# Designing a minibinder against an Aarsd1-like protein

The target is the alanyl-tRNA editing protein Aarsd1-like from Perciformes, possibly a single domain of it: MAVVITQNFKNDPQRGNFFSLHKKEGDNEFMNIIANELTTEGTLVFLTVGEEKGPGLFLLAGPSERVAEMGPRVLEMLQGKGAGKNGRFQGKANSLARRGEVEALLEQQCKREE

The starting design is a 94-residue minibinder: MYNILLNLRVGGDVSTSLAILEEVKDIVIDKGLAVDVEIDIEIDPVSNRPSAMMFAKVESEDDAEEVIDKYDEIIEEVREKIPILEHEGNYSPN

The predicted pose of the binder on its target:
């Protein structure tokens, strides 16, 4: 359940400003619920749904400036299609094979002050 | 360039959502607003809940806003006839 997942993240004393989660099963409604719960504190959230090396859905949400900067990069790396504004960028990934690389890039960006 | 994403789920069969997005696609292509228009269905294999999505590209923010405005108009007409369970229209720079 999305509420349990978000509460576990919020209660982690070692949490950073970046959260990601991958599930084989889900849809845009599930990802929207998680994103809404976590982004209220400025967390950058990257969620994916689908087979690990196949097509799927993704959501990038968080501070508007960060999402606008990173959204096109995520889209390119996942060979996908999508759009977003106001701190939410969502779409379809042609392949989730590079999901781990996207997570690493986003986590590193959250460590920078910019 | 701007990317467009329209997302739609209505009551009933997914074919209804597809038909609505096909109408939007025809309008935006006929008006010369959008290129690279693709409509797809995303179905969670376990839940089997389909959602129709339209992806497109437009040259300017004004064109993107016109596409969103047209989508919103169609959604309001559809809402009079069938339940809208989820809908969203967004654009962003490429």
């Amino acid at each position: 359940m999305a509420v349990v997942i978000t509460q576990n993240f919020k209660n982690d004393p070692q949490r950073g400003n970046f959260f990601s989660l991958h599930k084989k099963e889900g849809d845009n409604e599930f990802m929207n619920i998680i994103a809404n719960e976590l982004t209220t504190e400025g967390t950058l959230v990257f969620l994916t749904v689908g087979e690990e090396k196949g097509p799927g859905l993704f959501l990038l949400a968080g501070p508007s400036e960060r999402v606008a900067e990173m959204g096109p990069r995520v889209l390119e790396m996942l060979q996908g299609k999508g759009a977003g504004k106001n701190g939410r960028f969502q779409g379809k990934a042609n392949s989730l094979a590079r999901r781990g690389e996207v997570e690493a890039l986003l986590e590193q960006q959250c460590k920078r002050e910019e | 360039m701007y990317n467009i994403l329209l997302n739609l789920r209505v009551g009933g069969d997914v074919s209804t959502s597809l038909a609505i997005l096909e109408e939007v696609k025809d309008i935006v292509i006929d008006k010369g607003l959008a290129v690279d228009v693709e409509i797809d269905i995303e179905i969670d294999p376990v839940s089997n809940r389909p959602s129709a999505m339209m992806f497109a590209k437009v040259e300017s923010e004004d064109d993107a806003e016109e596409v969103i405005d047209k989508y919103d108009e169609i959604i309001e007409e559809v809402r009079e006839k069938i339940p809208i369970l989820e809908h969203e229209g967004n654009y962003s720079p490429n």

The target's site combines a strand surface (Leu57, Lys81 to Lys85, Gln90 and Lys92) with an acidic loop and helix end (Glu25 to Glu29). The binder presents a four-stranded sheet to it.

All structures here are computer models, and the binding effects are predicted from them, not measured. Each round mutates the baseline, the best design so far.

## The first and fourth strands

Problem 1. Does predicted binding go down after Asn3→Leu and Arg9→His?

Solution. No, it stays about level. On the binder's first strand, Leu3 only grazes target Leu75, Gly82 and Ala83, as Asn3 does. His9 gives up the salt bridge to target Glu29, so that bridge appears dispensable here.

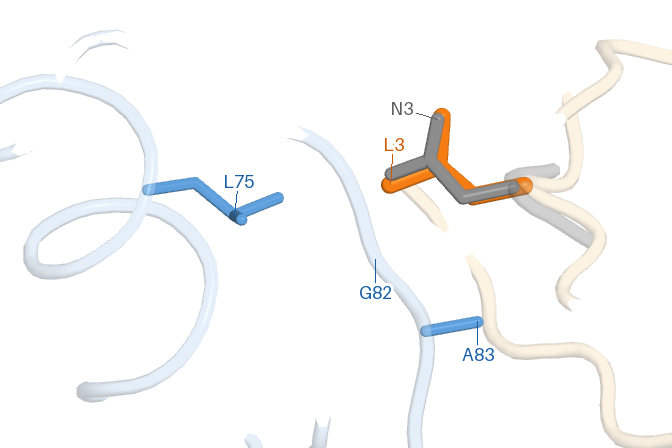
Asn3→Leu beside target Leu75, Gly82 and Ala83, with the old side chain gray, the new one orange and target residues blue. In every panel, a dashed line is a polar contact in that particular model; only those that persist from model to model count as bonds in the text.

Problem 2. True or false: Pro83→Leu with Glu88→Gln boosts predicted affinity.

Solution. False; it drops, and the binder cannot be placed reliably. In the baseline, binder Pro83 lies in a loop without steady target contact, and Glu88 on strand four just brushes target Arg88 and Gln90. These contacts do not explain the loss.

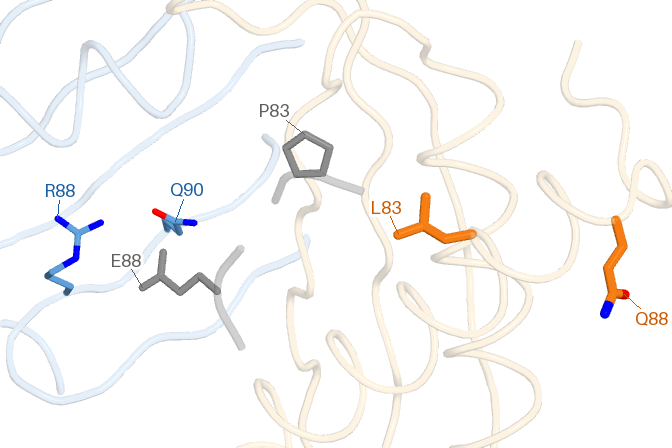
Pro83→Leu and Glu88→Gln laid onto the earlier pose, with target Arg88 and Gln90.

Problem 3. After Glu38→Val and Ser92→Asn, is the binder expected to attach better?

Solution. No, less well, and its placement is uncertain. Binder Glu38, on strand two, pairs with target Lys81 and Lys92, which valine cannot do. Binder Ser92 hydrogen-bonds to the backbone of target Gly84, where asparagine may fit poorly. Either mutation could be responsible.

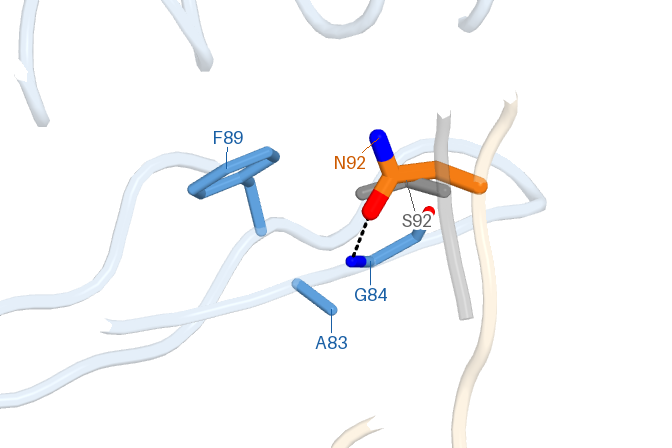
Ser92→Asn with target Ala83, Gly84 and Phe89.

Problem 4. Do Asn3→Lys and Glu88→Asp give better predicted affinity than the baseline has?

Solution. No, poorer, with no dependable model of the complex. Both original residues touch the target only lightly. Lysine brings charge near target Leu75 and Ala83, and aspartate shortens the acid's reach, but the cause remains unresolved.

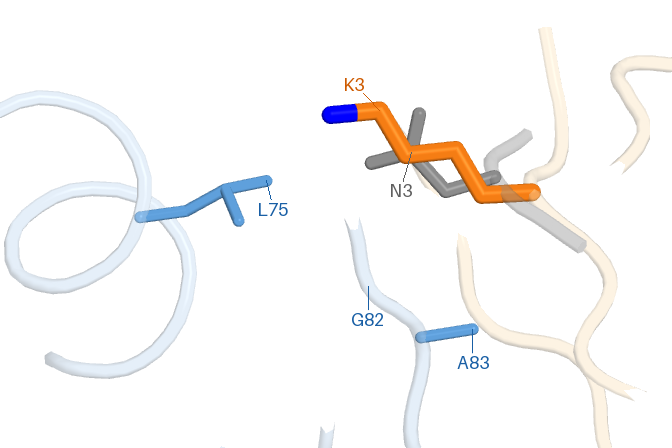
Asn3→Lys with target Leu75, Gly82 and Ala83.

Problem 5. Up, down or flat: how does Glu86→Asp affect predicted binding?

Solution. Flat. Binder Glu86, on strand four, skims target Asn28 and Asn32. The shorter aspartate loses this faint contact, which seems to contribute little.

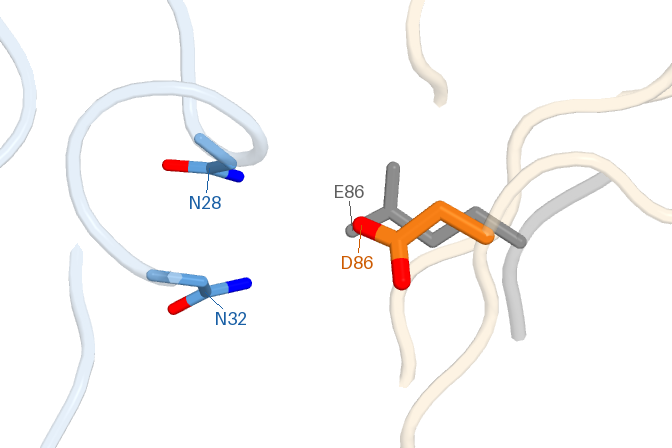
Glu86→Asp with target Asn28 and Asn32.

Problem 6. True or false: Arg9→Lys with Asn90→Met costs the binder some predicted binding.

Solution. False; it gains a great deal and becomes the baseline. Binder Lys9 keeps the salt bridge to target Glu29. On strand four, Met90 lies against target Ala83, Gly84 and Lys85, which Asn90 hardly reaches. Binder Met53 also meets target Gly91, and Glu88 meets target Lys85, while Val46 leaves target Glu25 and Ser92 leaves target Ala83.

A flexible, nonpolar methionine plausibly suits a surface left open by small residues, although neither mutation is tested alone.

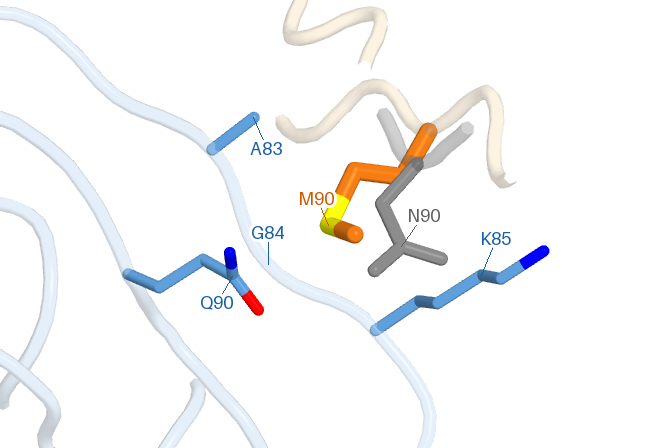
Asn90→Met with target Ala83, Gly84, Lys85 and Gln90.

## The second strand and its surroundings

Problem 7. Does predicted binding go down after Asp44→Gln?

Solution. No, it goes up, and Gln44 joins the baseline. Binder Asp44, at the end of strand two, sits near the like charges of target Asp27 and Glu29. Neutral glutamine keeps the contact with Asp27 and presumably relieves the repulsion. The backbones of binder Val46 and Ser47 now hydrogen-bond to that same aspartate.

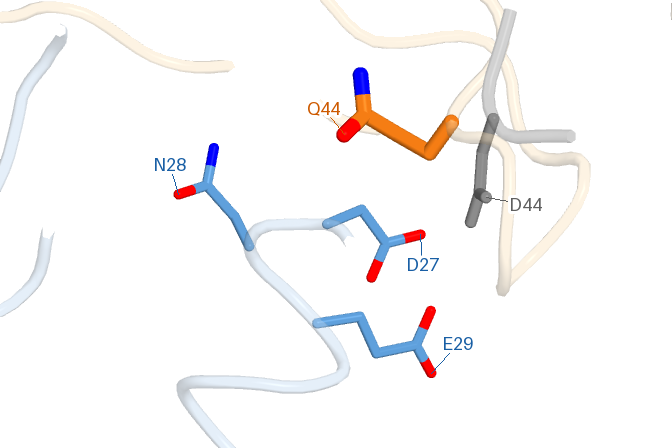
Asp44→Gln with target Asp27, Asn28 and Glu29.

Problem 8. True or false: Leu18→Arg boosts predicted affinity.

Solution. False; it stays level. Position 18 is on the binder's first helix, and neither side chain makes lasting contact with the target.

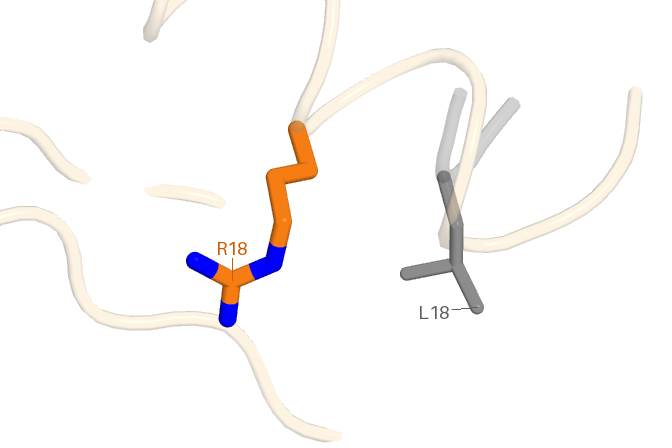
Leu18→Arg, with the old binder laid onto the new pose and no target residue near enough to draw.

Problem 9. After Gln44→His and Val46→Ala, is the binder expected to attach better?

Solution. No, about as before. Binder His44 rests against target Asp27 as glutamine does, likewise without negative charge. In the adjoining loop, Ala46 loses valine's contacts with target Gly26 and Asp27, including the backbone hydrogen bond, at no evident net cost.

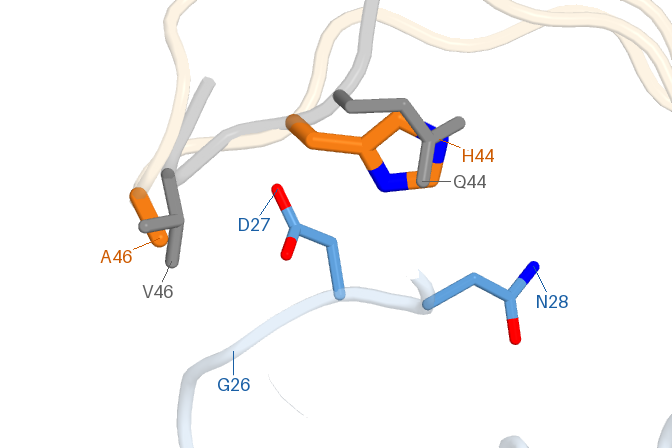
Gln44→His and Val46→Ala with target Gly26, Asp27 and Asn28.

Problem 10. Does Glu38→Asn give better predicted affinity than the baseline has?

Solution. No, about equal. Binder Asn38 trades the salt bridge with target Lys81 for a glancing touch. Exposed charge pairs often contribute little because water competes for both partners, which may apply here.

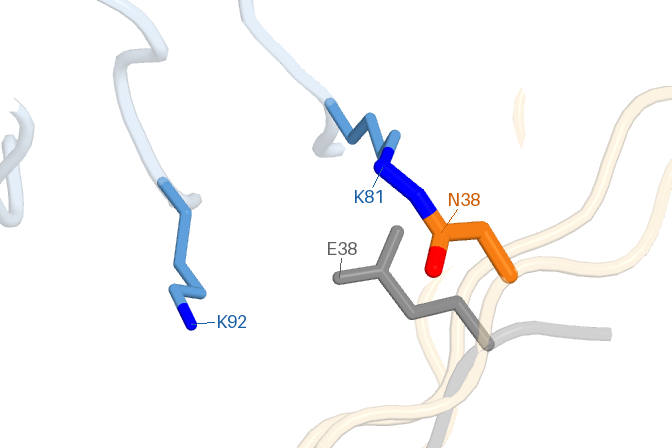
Glu38→Asn with target Lys81 and Lys92.

Problem 11. Up, down or flat: how do Gln44→Asp and Pro50→Gly affect predicted binding?

Solution. Down. The restored binder Asp44 has no steady target contact, and Val46 loses its hold on target Gly26 and Asp27, though Glu42 gains contact with target Leu57. This fits charge repulsion, as in round 7. Position 50, on strand three, has no stable contact either way, but glycine could also loosen the binder's backbone.

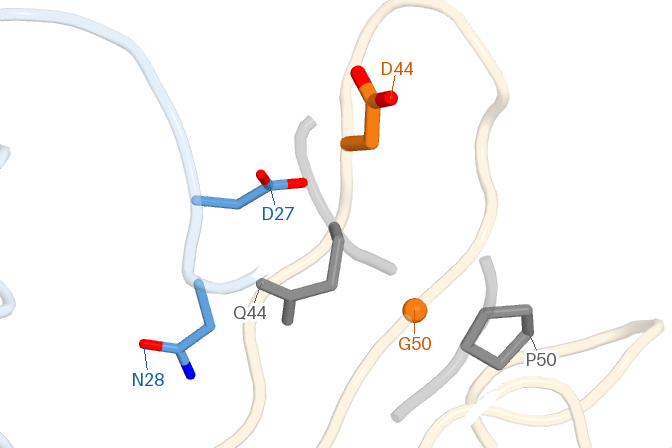
Gln44→Asp and Pro50→Gly with target Asp27 and Asn28.

## Across the binder's sheet

Problem 12. True or false: Ile4→Val costs the binder some predicted binding.

Solution. False; binding is retained. Both side chains suit a strand, and both merely brush target Ala83. Binder Asp40 loses its close contact with target Lys92 without apparent penalty.

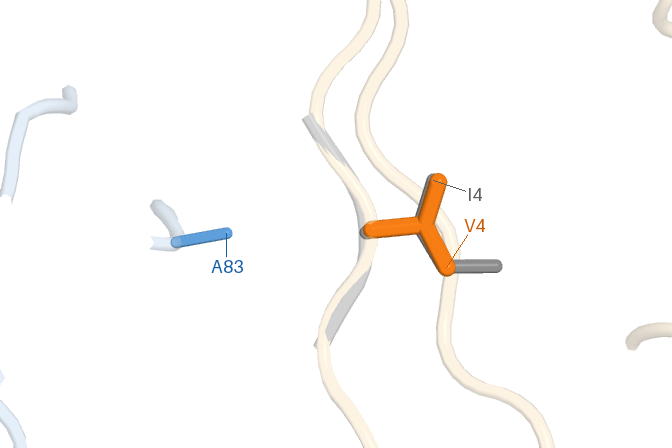
Ile4→Val with target Ala83.

Problem 13. Does predicted binding go down after Ser92→Gly?

Solution. Yes, sharply. Binder Ser92 sits against target Gly84 and hydrogen-bonds to its backbone, whereas glycine only grazes that spot. Binder Asn3 gains contact with target Ala83, but Asp40, Val46 and Glu88 lose interactions with target Lys92, Asp27 and Lys85, respectively. This single mutation suggests that serine anchors strand four, through its hydroxyl and perhaps a stiffer backbone.

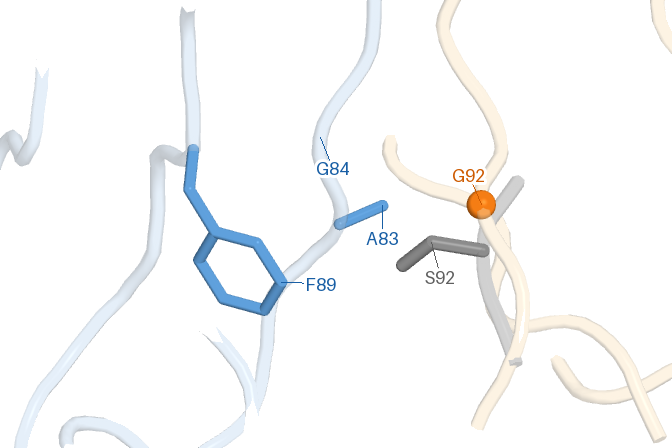
Ser92→Gly with target Ala83, Gly84 and Phe89.

Problem 14. True or false: Val28→Ile with Ser51→Leu boosts predicted affinity.

Solution. True, and both mutations enter the baseline. Binder position 28, on the first helix, stays off the target. On strand three, Leu51 reaches target Asn28, which serine does not. Binder Gln44 gains a hydrogen bond to that residue's backbone, and Pro45 settles against target Glu25 and Gly26, while Val46 leaves target Gly26 and Phe55 leaves target Lys92.

Leucine probably fills a gap, but a contribution from isoleucine within the binder cannot be excluded.

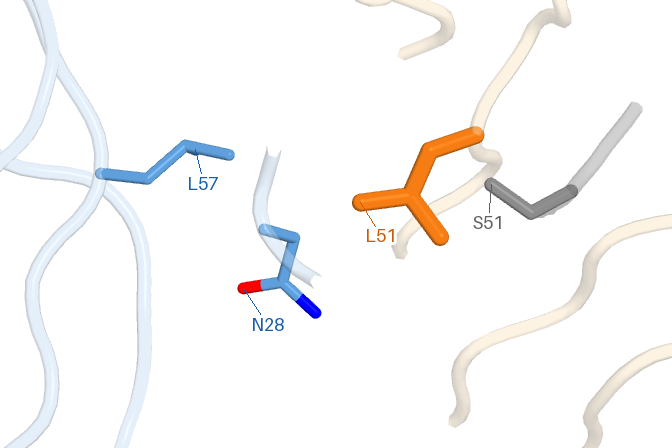
Ser51→Leu with target Asn28 and Leu57.

Problem 15. After Asp40→Ser and Glu88→Gln, is the binder expected to attach better?

Solution. No, about as before. On strand two, binder Ser40 replaces the salt bridge to target Lys92 with a hydrogen bond. Gln88 gives up the bridge to target Lys85 and just skims target Gln90. Neither charge seems essential, which casts some suspicion on Pro83→Leu in round 2, although the baseline differs.

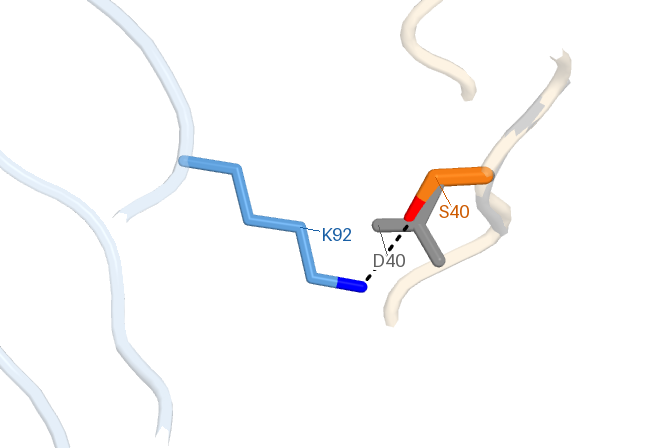
Asp40→Ser with target Lys92.

Problem 16. Do Leu51→Glu and Glu88→Ala give better predicted affinity than the baseline has?

Solution. No, far poorer. Binder Glu51 still touches target Asn28 and even hydrogen-bonds to it, but Gln44 loses its bond to that residue's backbone. Ala88 loses the contact and salt bridge with target Lys85.

Since round 15 tolerates losing that bridge, the likelier cause is a new acid near the target's acidic loop. Alanine is not glutamine, however, so its share is unknown.

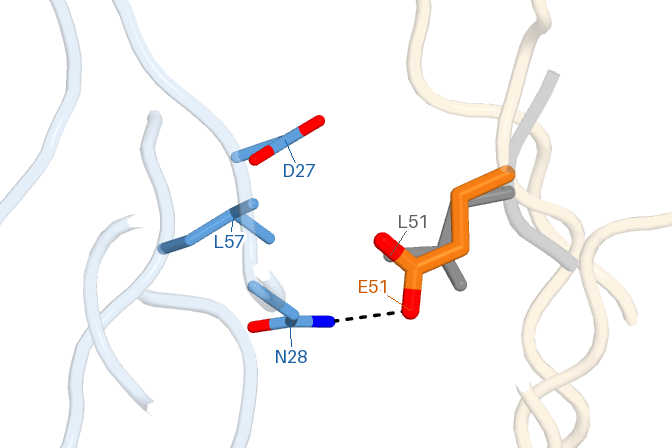
Leu51→Glu with target Asp27, Asn28 and Leu57.

Problem 17. Up, down or flat: how do Lys9→His and Gly89→Asp affect predicted binding?

Solution. Steeply down, with no trustworthy placement of the binder. In the baseline, binder Lys9 pairs with target Glu29, and the backbone of Gly89 hydrogen-bonds to target Lys85. Round 1 tolerates His9 in an earlier design, so aspartate is the stronger suspect, perhaps crowding strand four or bringing unwelcome charge.

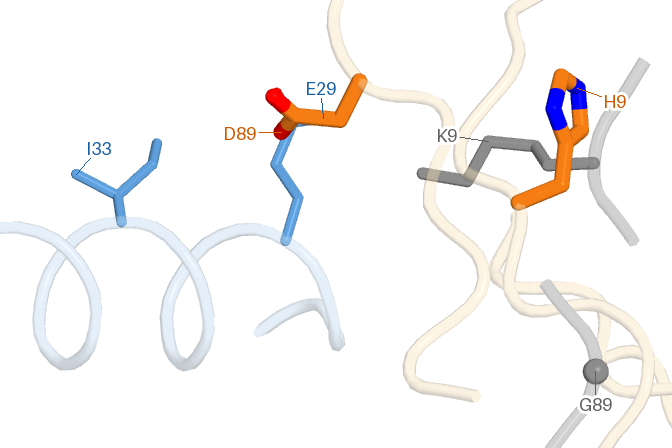
Gly89→Asp and Lys9→His laid onto the earlier pose, with target Glu29 and Ile33.

Problem 18. True or false: Glu38→Thr costs the binder some predicted binding.

Solution. False; binding holds. Like asparagine in round 10, binder Thr38 gives up the salt bridge and only brushes target Lys81. This hints that Ser92→Asn matters more in round 3, though valine is never tried alone.

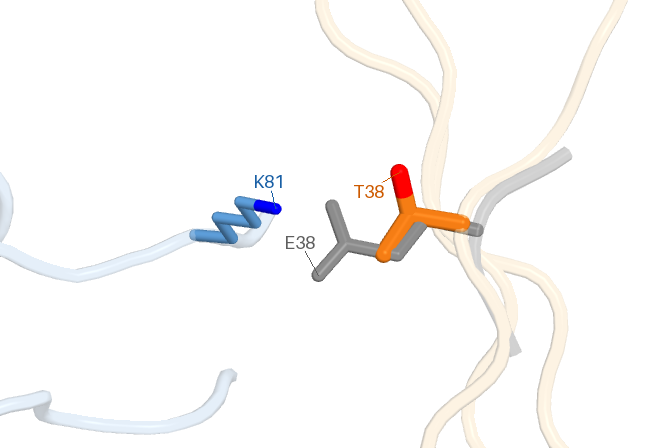
Glu38→Thr with target Lys81.

Problem 19. Does predicted binding go down after Tyr91→Glu?

Solution. Yes, by a wide margin. Binder Tyr91 only lightly touches target Ala83 and Gly84, and glutamate makes no steady contact. Yet its neighbours Glu88, Gly89 and Met90 all lose their grip on target Lys85. The aromatic ring may therefore hold strand four in position for binding.

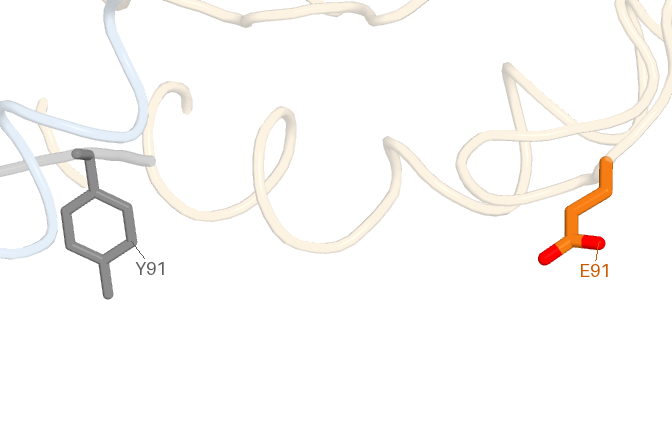
Tyr91→Glu, with the old binder laid onto the new pose and no target residue near enough to draw.

## What the target wants

The best design comes from round 14 and carries Arg9→Lys, Val28→Ile, Asp44→Gln, Ser51→Leu and Asn90→Met. Its interface is modelled with confidence, and it is predicted to bind far better than the start.

Its sequence is: MYNILLNLKVGGDVSTSLAILEEVKDIIIDKGLAVDVEIDIEIQPVSNRPLAMMFAKVESEDDAEEVIDKYDEIIEEVREKIPILEHEGMYSPN

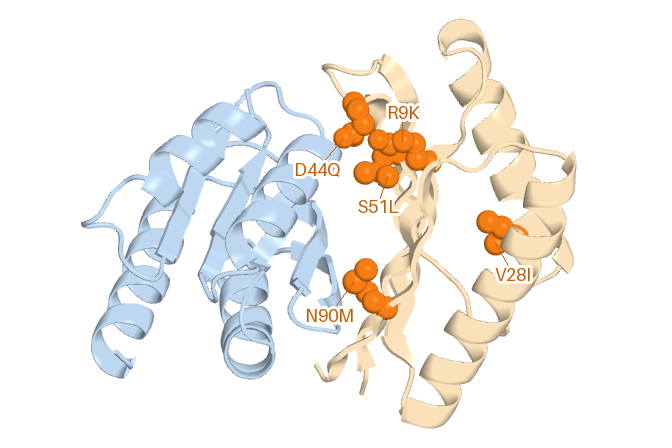
The final complex, with the target pale blue, the binder pale orange and side chains that differ from the start as orange spheres.

The predictions favor a fourth strand held closely along target Ala83 to Lys85. In the binder, this means nonpolar methionine at 90, serine at 92 for its hydrogen bond to the backbone of target Gly84, tyrosine at 91 and probably glycine at 89. Binder Leu5, Met53 and Phe55 add nonpolar contact with target Gln90, Leu57 and Lys81, respectively, though no round tests them.

Facing target Glu25 to Glu29, the predictions favor a non-acidic polar side chain at binder position 44, such as glutamine or histidine, and probably nonpolar bulk at 51. The salt bridges from binder positions 9, 38, 40 and 88 appear more negotiable, as neutral polar replacements can leave predicted binding level.

The clearest mutations to avoid are glycine at binder position 92, glutamate at 91 and aspartate at 44. Acids at 51 and 89 also look unfavorable, though that evidence comes only from paired mutations.